# Fitting a helical minibinder to a bacterial GIY-YIG protein

This site posed a problem of mixed chemistry. Hydrophobic side chains from a strand and nearby helices lay among acidic residues, exposed backbone groups and the loop that begins the target chain. A binder had to cover the greasy surface while compensating any polar groups that it took away from water.

The target was a bacterial GIY-YIG domain-containing protein: MLKSPAVYILSNKPQGVLYIGVTSDLLQRVWQHRNHDIAGFTARYNVNKLVYFEMLSDMYSAISREKQLKNWRRAWKVELIEQSNPQWRDLWNDVCG

The starting design was an 85-residue minibinder: SSAIERIVARMAARSPRVRKLYRAVKREIRKQTRKGVTQKSLRRVLAFIDREARRLGILHLASYFKQFALVVFKRELKRREAAAQ

Predicted structure:
Amino acid sequence: MLKSPAVYILSNKPQGVLYIGVTSDLLQRVWQHRNHDIAGFTARYNVNKLVYFEMLSDMYSAISREKQLKNWRRAWKVELIEQSNPQWRDLWNDVCG
Amino acid sequence: SSAIERIVARMAARSPRVRKLYRAVKREIRKQTRKGVTQKSLRRVLAFIDREARRLGILHLASYFKQFALVVFKRELKRREAAAQ
């Protein structure tokens, strides 16, 4: 099966709460969040809209990028999101095949 | 076609710079899949997309084109596996 290492950001609304995650399969992971198959923060607070994603060459690079983004100031993460998604659209339908 | 395929095509229709990337990515996908649809060939396309998007000053769109490439690769893999049955 082809792997798709990625870092992603979920939110509940424009400029809302941000959750940063890493996965080897973006579609499966976001689907799991949207269907509350992952217990915890995102399920509890309905943080399930895909507002940003970044595909990397391997999981090491994806994990490194995730750590980097988690250490960023909130304003920098907001700017990153708005650079490609200024209206904070839920990108789920864009990435579903 | 998938949603991502329509999205990258629409982006390309609206911008000459994005159109250059779109055409280059389609060529690279064809080039790399001729020898087989594998994780190695996919990684080569994804790396190509990063380099080309950077050169064109549209790196912020690279992940959209990488998702496009992944969808095309998965479809082609499924088609070849079905033909081998």
């Amino acid at each position: 099966m082809l792997k798709s290492p990625a870092v992603y950001i979920l939110s509940n609304k424009p400029q809302g709460v941000l959750y940063i995650g890493v996965t080897s399969d973006l579609l499966q992971r976001v689907w799991q969040h949207r269907n509350h198959d992952i217990a915890g923060f995102t399920a509890r607070y309905n943080v399930n809209k895909l507002v940003y994603f970044e595909m990397l060459s391997d999981m090491y690079s994806a994990i490194s990028r995730e750590k980097q983004l988690k250490n960023w100031r909130r304003a920098w993460k907001v700017e990153l999101i708005e650079q490609s998604n200024p209206q904070w659209r839920d990108l789920w339908n864009d990435v579903c095949g | 076609s998938s949603a991502i395929e329509r999205i990258v095509a629409r982006m390309a229709a609206r911008s000459p710079r994005v159109r250059k990337l779109y055409r280059a990515v389609k060529r690279e996908i064809r080039k790399q899949t001729r020898k087989g649809v594998t994780q190695k060939s996919l990684r080569r396309v994804l790396a190509f997309i990063d380099r080309e998007a950077r050169r064109l000053g549209i790196l912020h769109l690279a992940s959209y084109f990488k998702q496009f490439a992944l969808v095309v690769f998965k479809r082609e893999l499924k088609r070849r596996e079905a033909a081998a049955q």

Binder helix 4 ran across the target's strand at F53 and M55, helix 1 met target D94, and helix 3 reached target L2 and K3. All structures and binding outcomes here were computed, and none was measured. Each variant was built on the incumbent, the best design up to that point, and compared with it.

## Q39M

The binder was changed by Q39M, and what followed for predicted binding was severe impairment. In binder helix 3, Q39 had rested against target K3 and hydrogen-bonded to its backbone. Methionine has a similar reach but no amide, so losing that bond was a plausible cause, although the variant could not be placed reliably on the target. The starting design remained the incumbent.

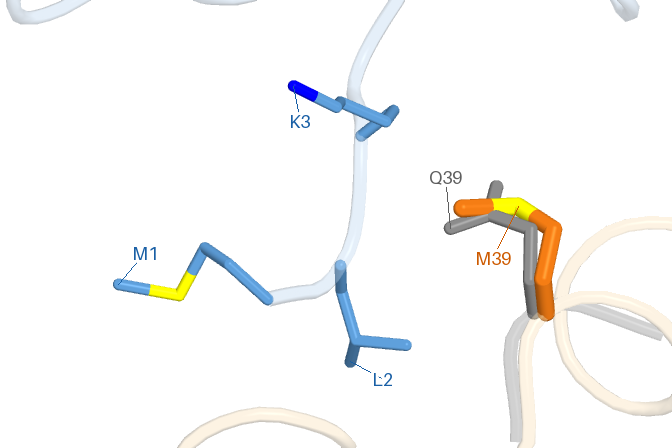
Q39M is overlaid on the earlier design's pose, with the old side chain in gray, the new one in orange and target M1, L2 and K3 in blue. These views use one predicted model apiece and draw its polar contacts as dashes; the description keeps to bonds found in a majority of the models.

## Y64I

The Y64I variant was predicted to bind the target much less tightly than the incumbent. Y64, in binder helix 4, had lain against target F53. No dependable model of the new complex emerged, but a shorter, branched isoleucine may have been a poor replacement for a broad aromatic ring. Tyrosine stayed.

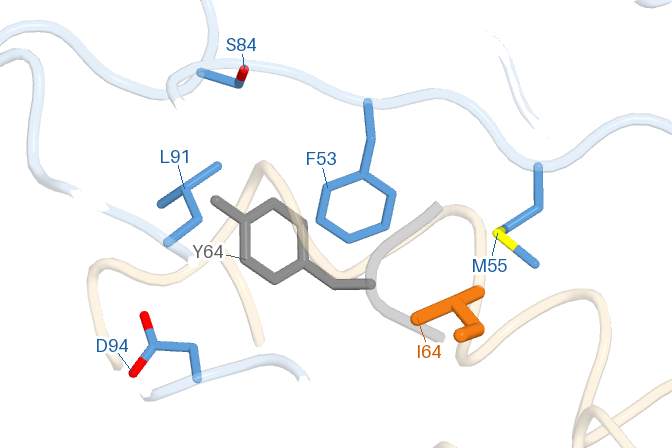
Y64I is shown with target F53, M55, S84, L91 and D94.

## A3Y

The A3Y mutant looked like a long step backward in predicted binding. The small A3 side chain in binder helix 1 had touched target D94, whereas the variant had no well-defined binding arrangement. A bulky ring may have crowded this end of the helix, and the substitution was dropped.

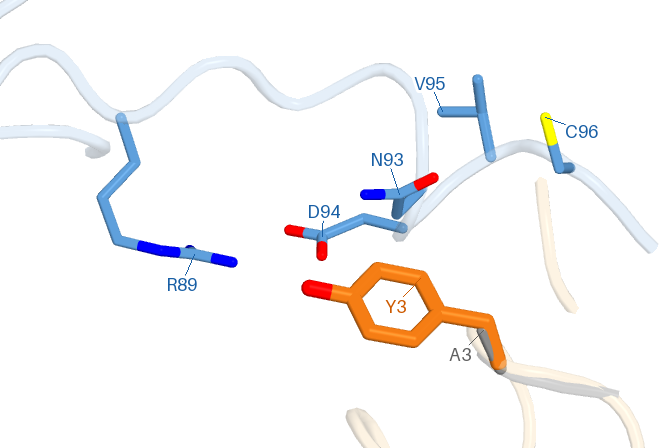
A3Y is overlaid on the earlier pose near target R89, N93, D94, V95 and C96.

## Q39Y/Q67V

Computed affinity after Q39Y/Q67V stood far below that of the incumbent. Binder Q39 had bonded to the backbone of target K3, while Q67 in binder helix 4 had touched target F53 and V95 and bonded to the V95 backbone. Both amides were removed together and the resulting placement was uncertain, so neither substitution could be blamed alone. Neither was kept.

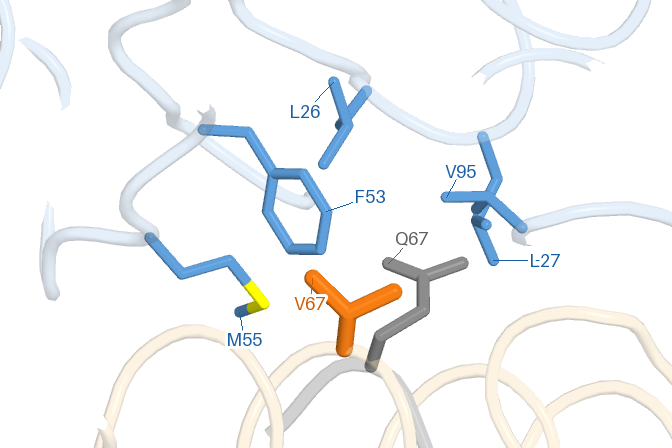
Q67V is shown among target L26, L27, F53, M55 and V95.

## V37E/K74A

Changing the binder by V37E/K74A greatly impaired predicted binding. V37 in a binder loop and K74 in helix 4 had only grazed target L2, and the variant gave no trustworthy docked structure. Such faint contacts did not explain the loss. The pair was discarded.

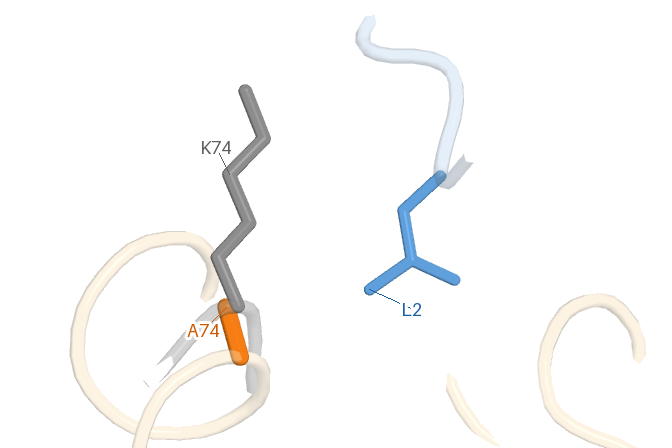
K74A is overlaid on the earlier pose beside target L2.

## T38I

The complex with the T38I variant was modelled as far weaker than the incumbent's. Binder T38, a loop residue, had scarcely reached target L2, and the isoleucine's position could not be established. The contacts left the result unexplained, though the threonine hydroxyl might have helped organize the turn into helix 3. Threonine was retained.

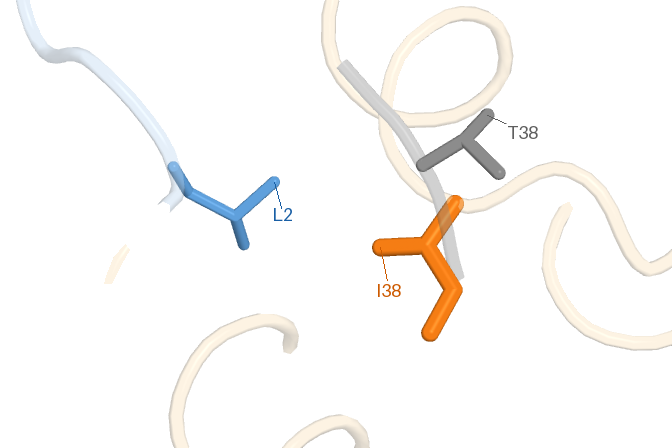
T38I is superimposed on the earlier pose next to target L2.

## A3G

The A3G mutant looked like an improvement in predicted binding and became the incumbent. Binder A3 had pressed against target D94, whereas glycine only brushed target N93, D94 and G97. Together with the tyrosine result, this suggested that space was limited at the start of helix 1. Removing a side chain can help when it lets the surrounding backbone settle.

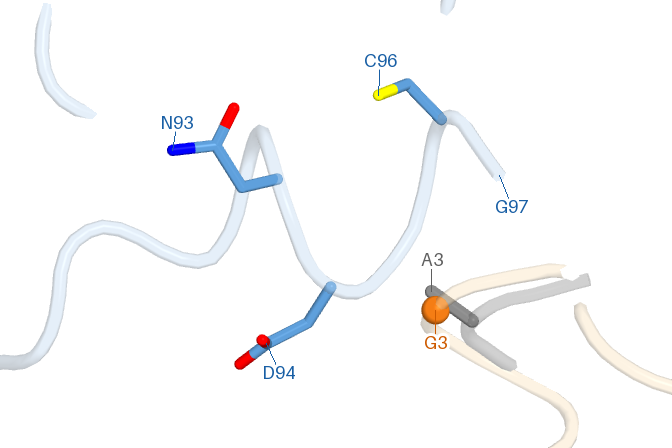
A3G is shown with target N93, D94, C96 and G97.

## I7E/L77F

Predicted affinity after I7E/L77F fell far below the incumbent's, and the pair was rejected. Binder I7 had contacted target D94, and binder L77 had contacted target L2. Glutamate might have repelled the aspartate, or phenylalanine might have fitted poorly against the leucine. With simultaneous substitutions and no reliable structure, these possibilities could not be separated.

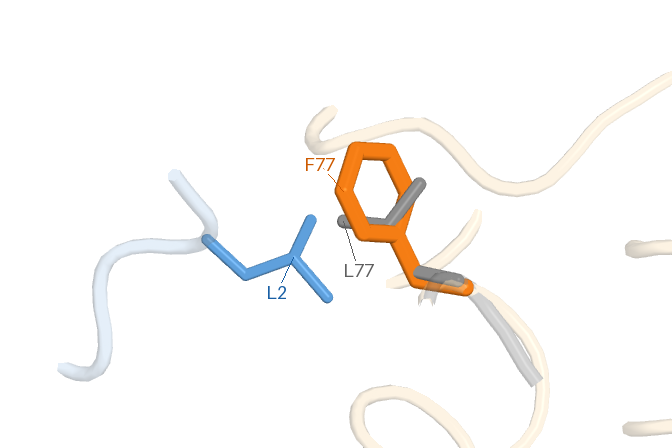
L77F is overlaid on the earlier pose beside target L2.

## Q67F

The binder was changed by Q67F, and what followed was a large enhancement of predicted binding. Binder Q67 had touched target F53 and V95 and hydrogen-bonded to the V95 backbone. Phenylalanine gave up the bond, kept both neighbors and also reached target L26, L27 and M55. Filling this hydrophobic pocket apparently outweighed the lost polar interaction. Q67F joined A3G in the incumbent.

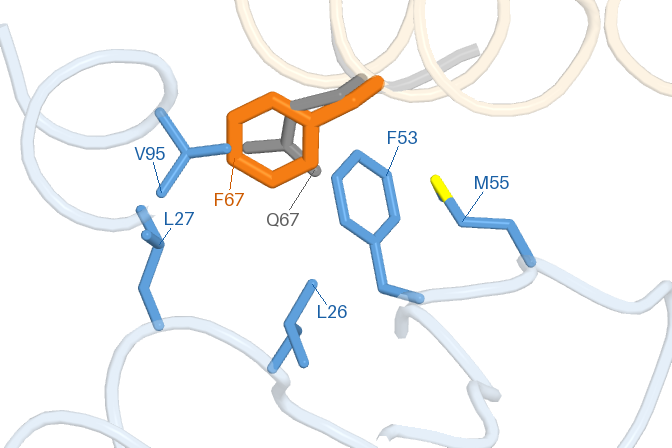
Q67F is shown among target L26, L27, F53, M55 and V95.

## Q39R

The Q39R variant was expected to bind much less tightly than the incumbent and was set aside. Arginine bonded to the backbone of target M1, abandoning the packing and backbone bond that glutamine had made with target K3. Elsewhere, binder I4 gained contact with target V95. The longer, charged side chain seemed unable to reproduce glutamine's fit against this loop.

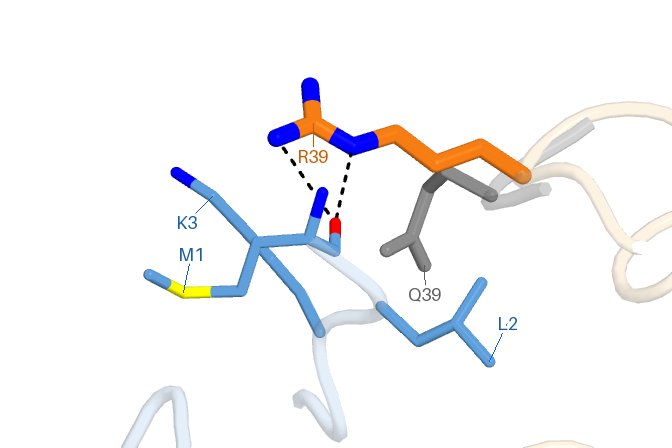
Q39R is shown beside target M1, L2 and K3.

## I4K

The I4K mutant looked like a major setback in the predictions. In binder helix 1, lysine preserved the main-chain hydrogen bond to target D94 and added packing and a backbone bond at target V95. Binder Y64 also reached target S84, and binder K74 formed a salt bridge with target D25. However, binder R10 now lay near target R89, and repulsion between them may have offset the gains. Isoleucine stayed.

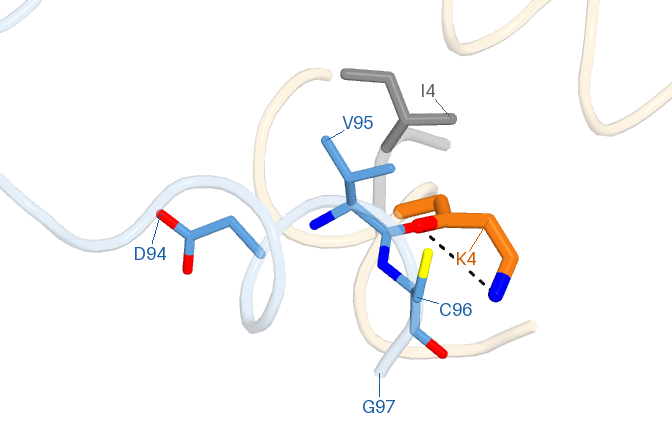
I4K is shown with target D94, V95, C96 and G97.

## Q39Y

Modelled affinity after Q39Y alone stood far below that of the incumbent. Tyrosine still lay against target K3 but lacked glutamine's hydrogen bond to its backbone. As with methionine and arginine, the simplest inference was that this position needed a correctly placed amide. The binder kept Q39.

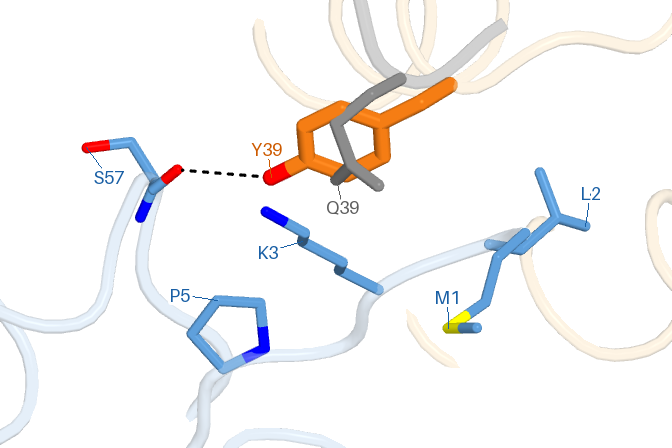
Q39Y is shown with target M1, L2, K3, P5 and S57.

## L42V

Introducing L42V sharply impaired predicted binding. In the incumbent, L42 of binder helix 3 only skimmed target L2 and K3, whereas valine settled against L2. Binder I4 and K74 gained contacts with target V95 and L27, respectively, but binder F67 lost target M55 and binder F73 lost target L2. A small change may thus have disturbed the seating of helix 4. It was not carried forward.

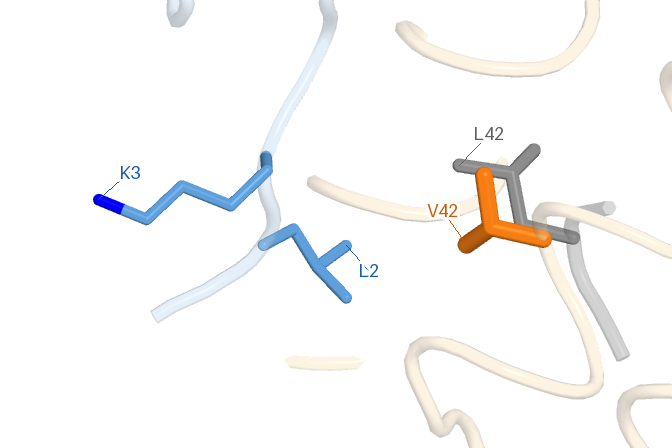
L42V is shown beside target L2 and K3.

## I7K

The I7K variant was predicted to bind more tightly than the incumbent and replaced it. Binder I7 had offered only hydrocarbon to the acidic target D94. Lysine preserved that packing and added a salt bridge, while binder I4 gained packing against D94 and binder Y64 against target S84. Charge complementarity was the likely benefit, consistent with the poor showing of the pair containing I7E.

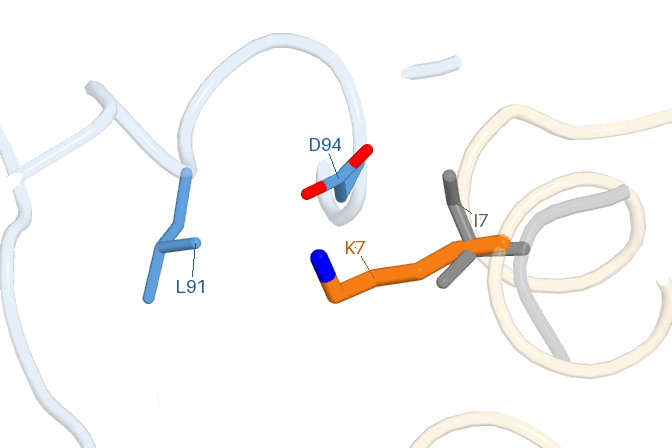
I7K is shown with target L91 and D94.

## L46Y/F67Y

The L46Y/F67Y mutant looked like an improvement in computed binding and became the incumbent, carrying A3G and I7K along. In binder helix 3, L46 had hardly reached target M55, but tyrosine covered both M55 and L56. Binder Y67 kept the ring's contacts with target L26, F53, M55 and V95, lost L27, and hydrogen-bonded to the V95 backbone as glutamine once had.

Binder R43, S63 and K74 also gained contacts with target S57, E54 and L2, respectively, while binder L70 left target M55. Either the wider coverage or the restored bond could have helped, and neither tyrosine could be credited alone.

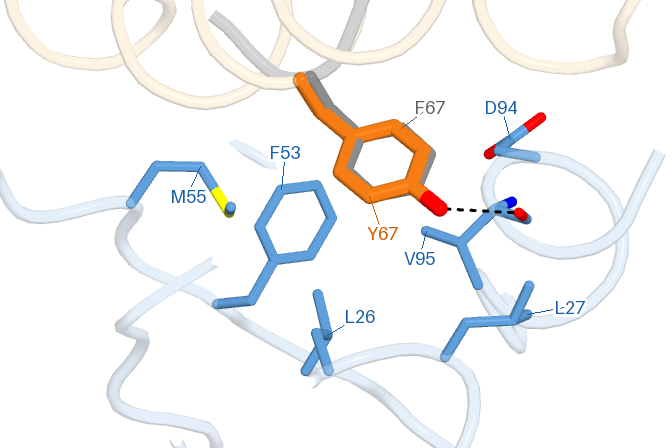
F67Y is shown among target L26, L27, F53, M55, D94 and V95.

## R43E

Predicted affinity after R43E stood about level with that of the incumbent, which was retained. Arginine and glutamate each leaned on target S57 from binder helix 3. Since reversing the charge made little difference, this contact with a neutral serine probably depended little on electrostatics.

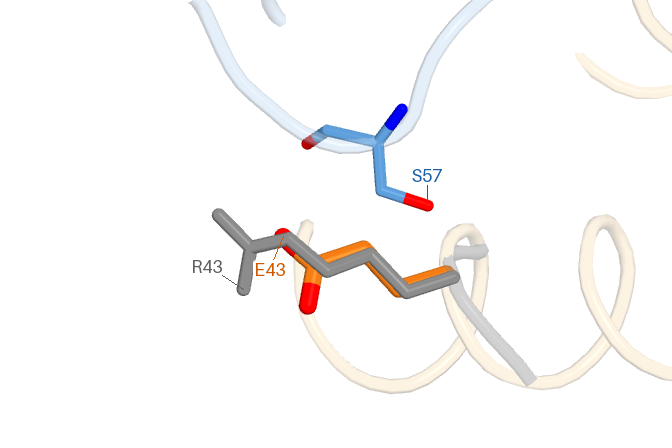
R43E is shown next to target S57.

## Y46W/F73M

The binder was changed by Y46W/F73M, with essentially no net effect on predicted binding. Tryptophan kept target M55 and L56 and extended to S57, while methionine withdrew almost entirely from target L2. Binder S63 shifted its backbone bond from target M55 to F53 and lost contact with E54. Binder Y64 reached target L91, and binder L70 replaced L77 against target L2. Gains and losses may have cancelled, and the incumbent stayed.

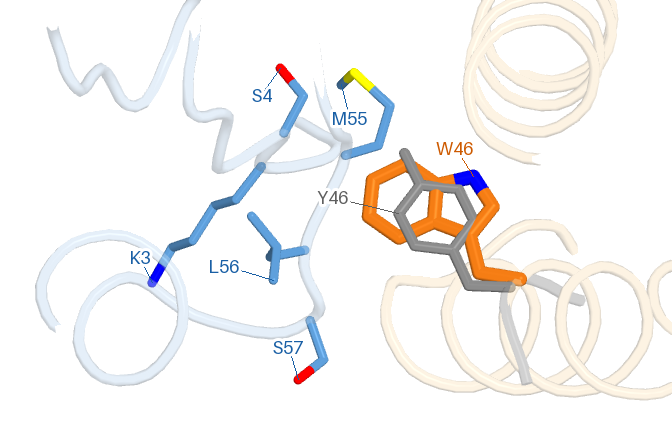
Y46W is shown with target K3, S4, M55, L56 and S57.

## S63N

The S63N variant was modelled to bind about as tightly as the incumbent and was not adopted. From binder helix 4, asparagine reproduced serine's contacts with target F53 and E54 and its bond to the M55 backbone. Binder K66 lost its own bond to that backbone, while binder Y64 gained target L91. Either small polar side chain seemed to suit the strand.

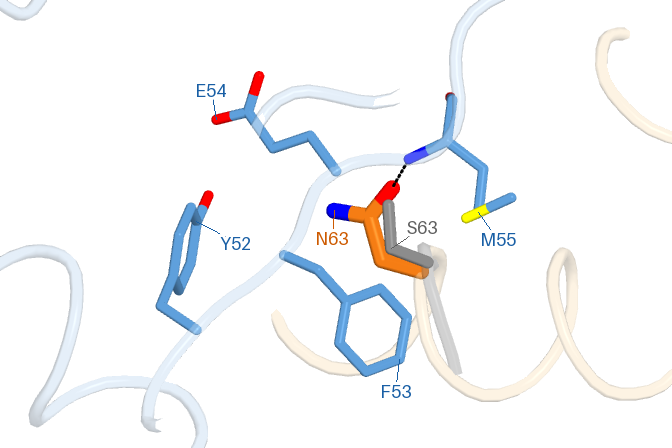
S63N is shown alongside target Y52, F53, E54 and M55.

## Y67V

The Y67V mutant looked like a step backward in predicted affinity. Valine still touched target F53, M55 and V95 but lost L26 and the bond to the V95 backbone. Binder Y64 lost its packing and backbone bond at target S84, and binder K74 left target L2, although binder L70 gained target S4. Hydrophobicity without the reach of a ring appeared insufficient, so tyrosine stayed.

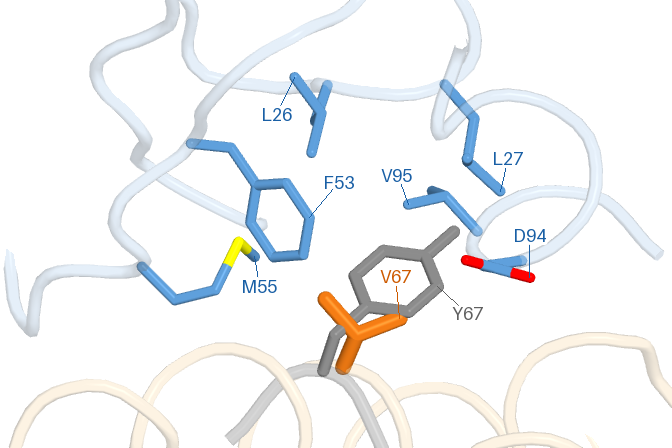
Y67V is shown among target L26, L27, F53, M55, D94 and V95.

## The final design and the target's preferences

The best design overall carried A3G/I7K/L46Y/Q67Y and was predicted to bind far better than the start, with a confidently modelled interface.

Its sequence was: SSGIERKVARMAARSPRVRKLYRAVKREIRKQTRKGVTQKSLRRVYAFIDREARRLGILHLASYFKYFALVVFKRELKRREAAAQ

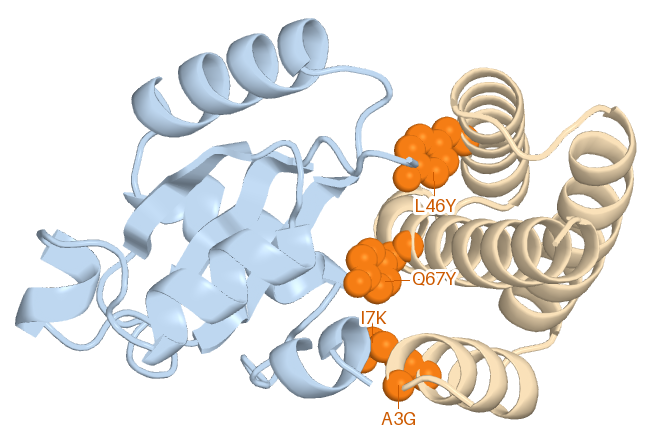
The final complex is shown with the target in pale blue, the binder in pale orange and the side chains that differ from the start as orange spheres.

The predictions favored an aromatic ring at binder position 67, in the pocket formed by target L26, F53, M55 and V95. Phenylalanine gave a large predicted gain, and tyrosine did better still when accompanied by binder Y46 over target M55 and L56. Nearby, the models favored keeping binder Y64 against target F53 and accepted serine or asparagine at binder position 63 along the strand.

Around this center, the predictions favored binder Q39 for bonding to the target K3 backbone, lysine at binder position 7 opposite target D94, and minimal bulk at binder position 3. Binder F73, K74 and L77 covered target L2, while binder position 43 tolerated either charge.

The binder changes to avoid, by the same predictions, were replacing Q39, putting a large ring at position 3, and trading the rings at 64 or 67 for branched aliphatic side chains. I4K, T38I and L42V were also strongly disfavored, as were the pairs V37E/K74A and I7E/L77F, so even a residue with little target contact could not be assumed free to change.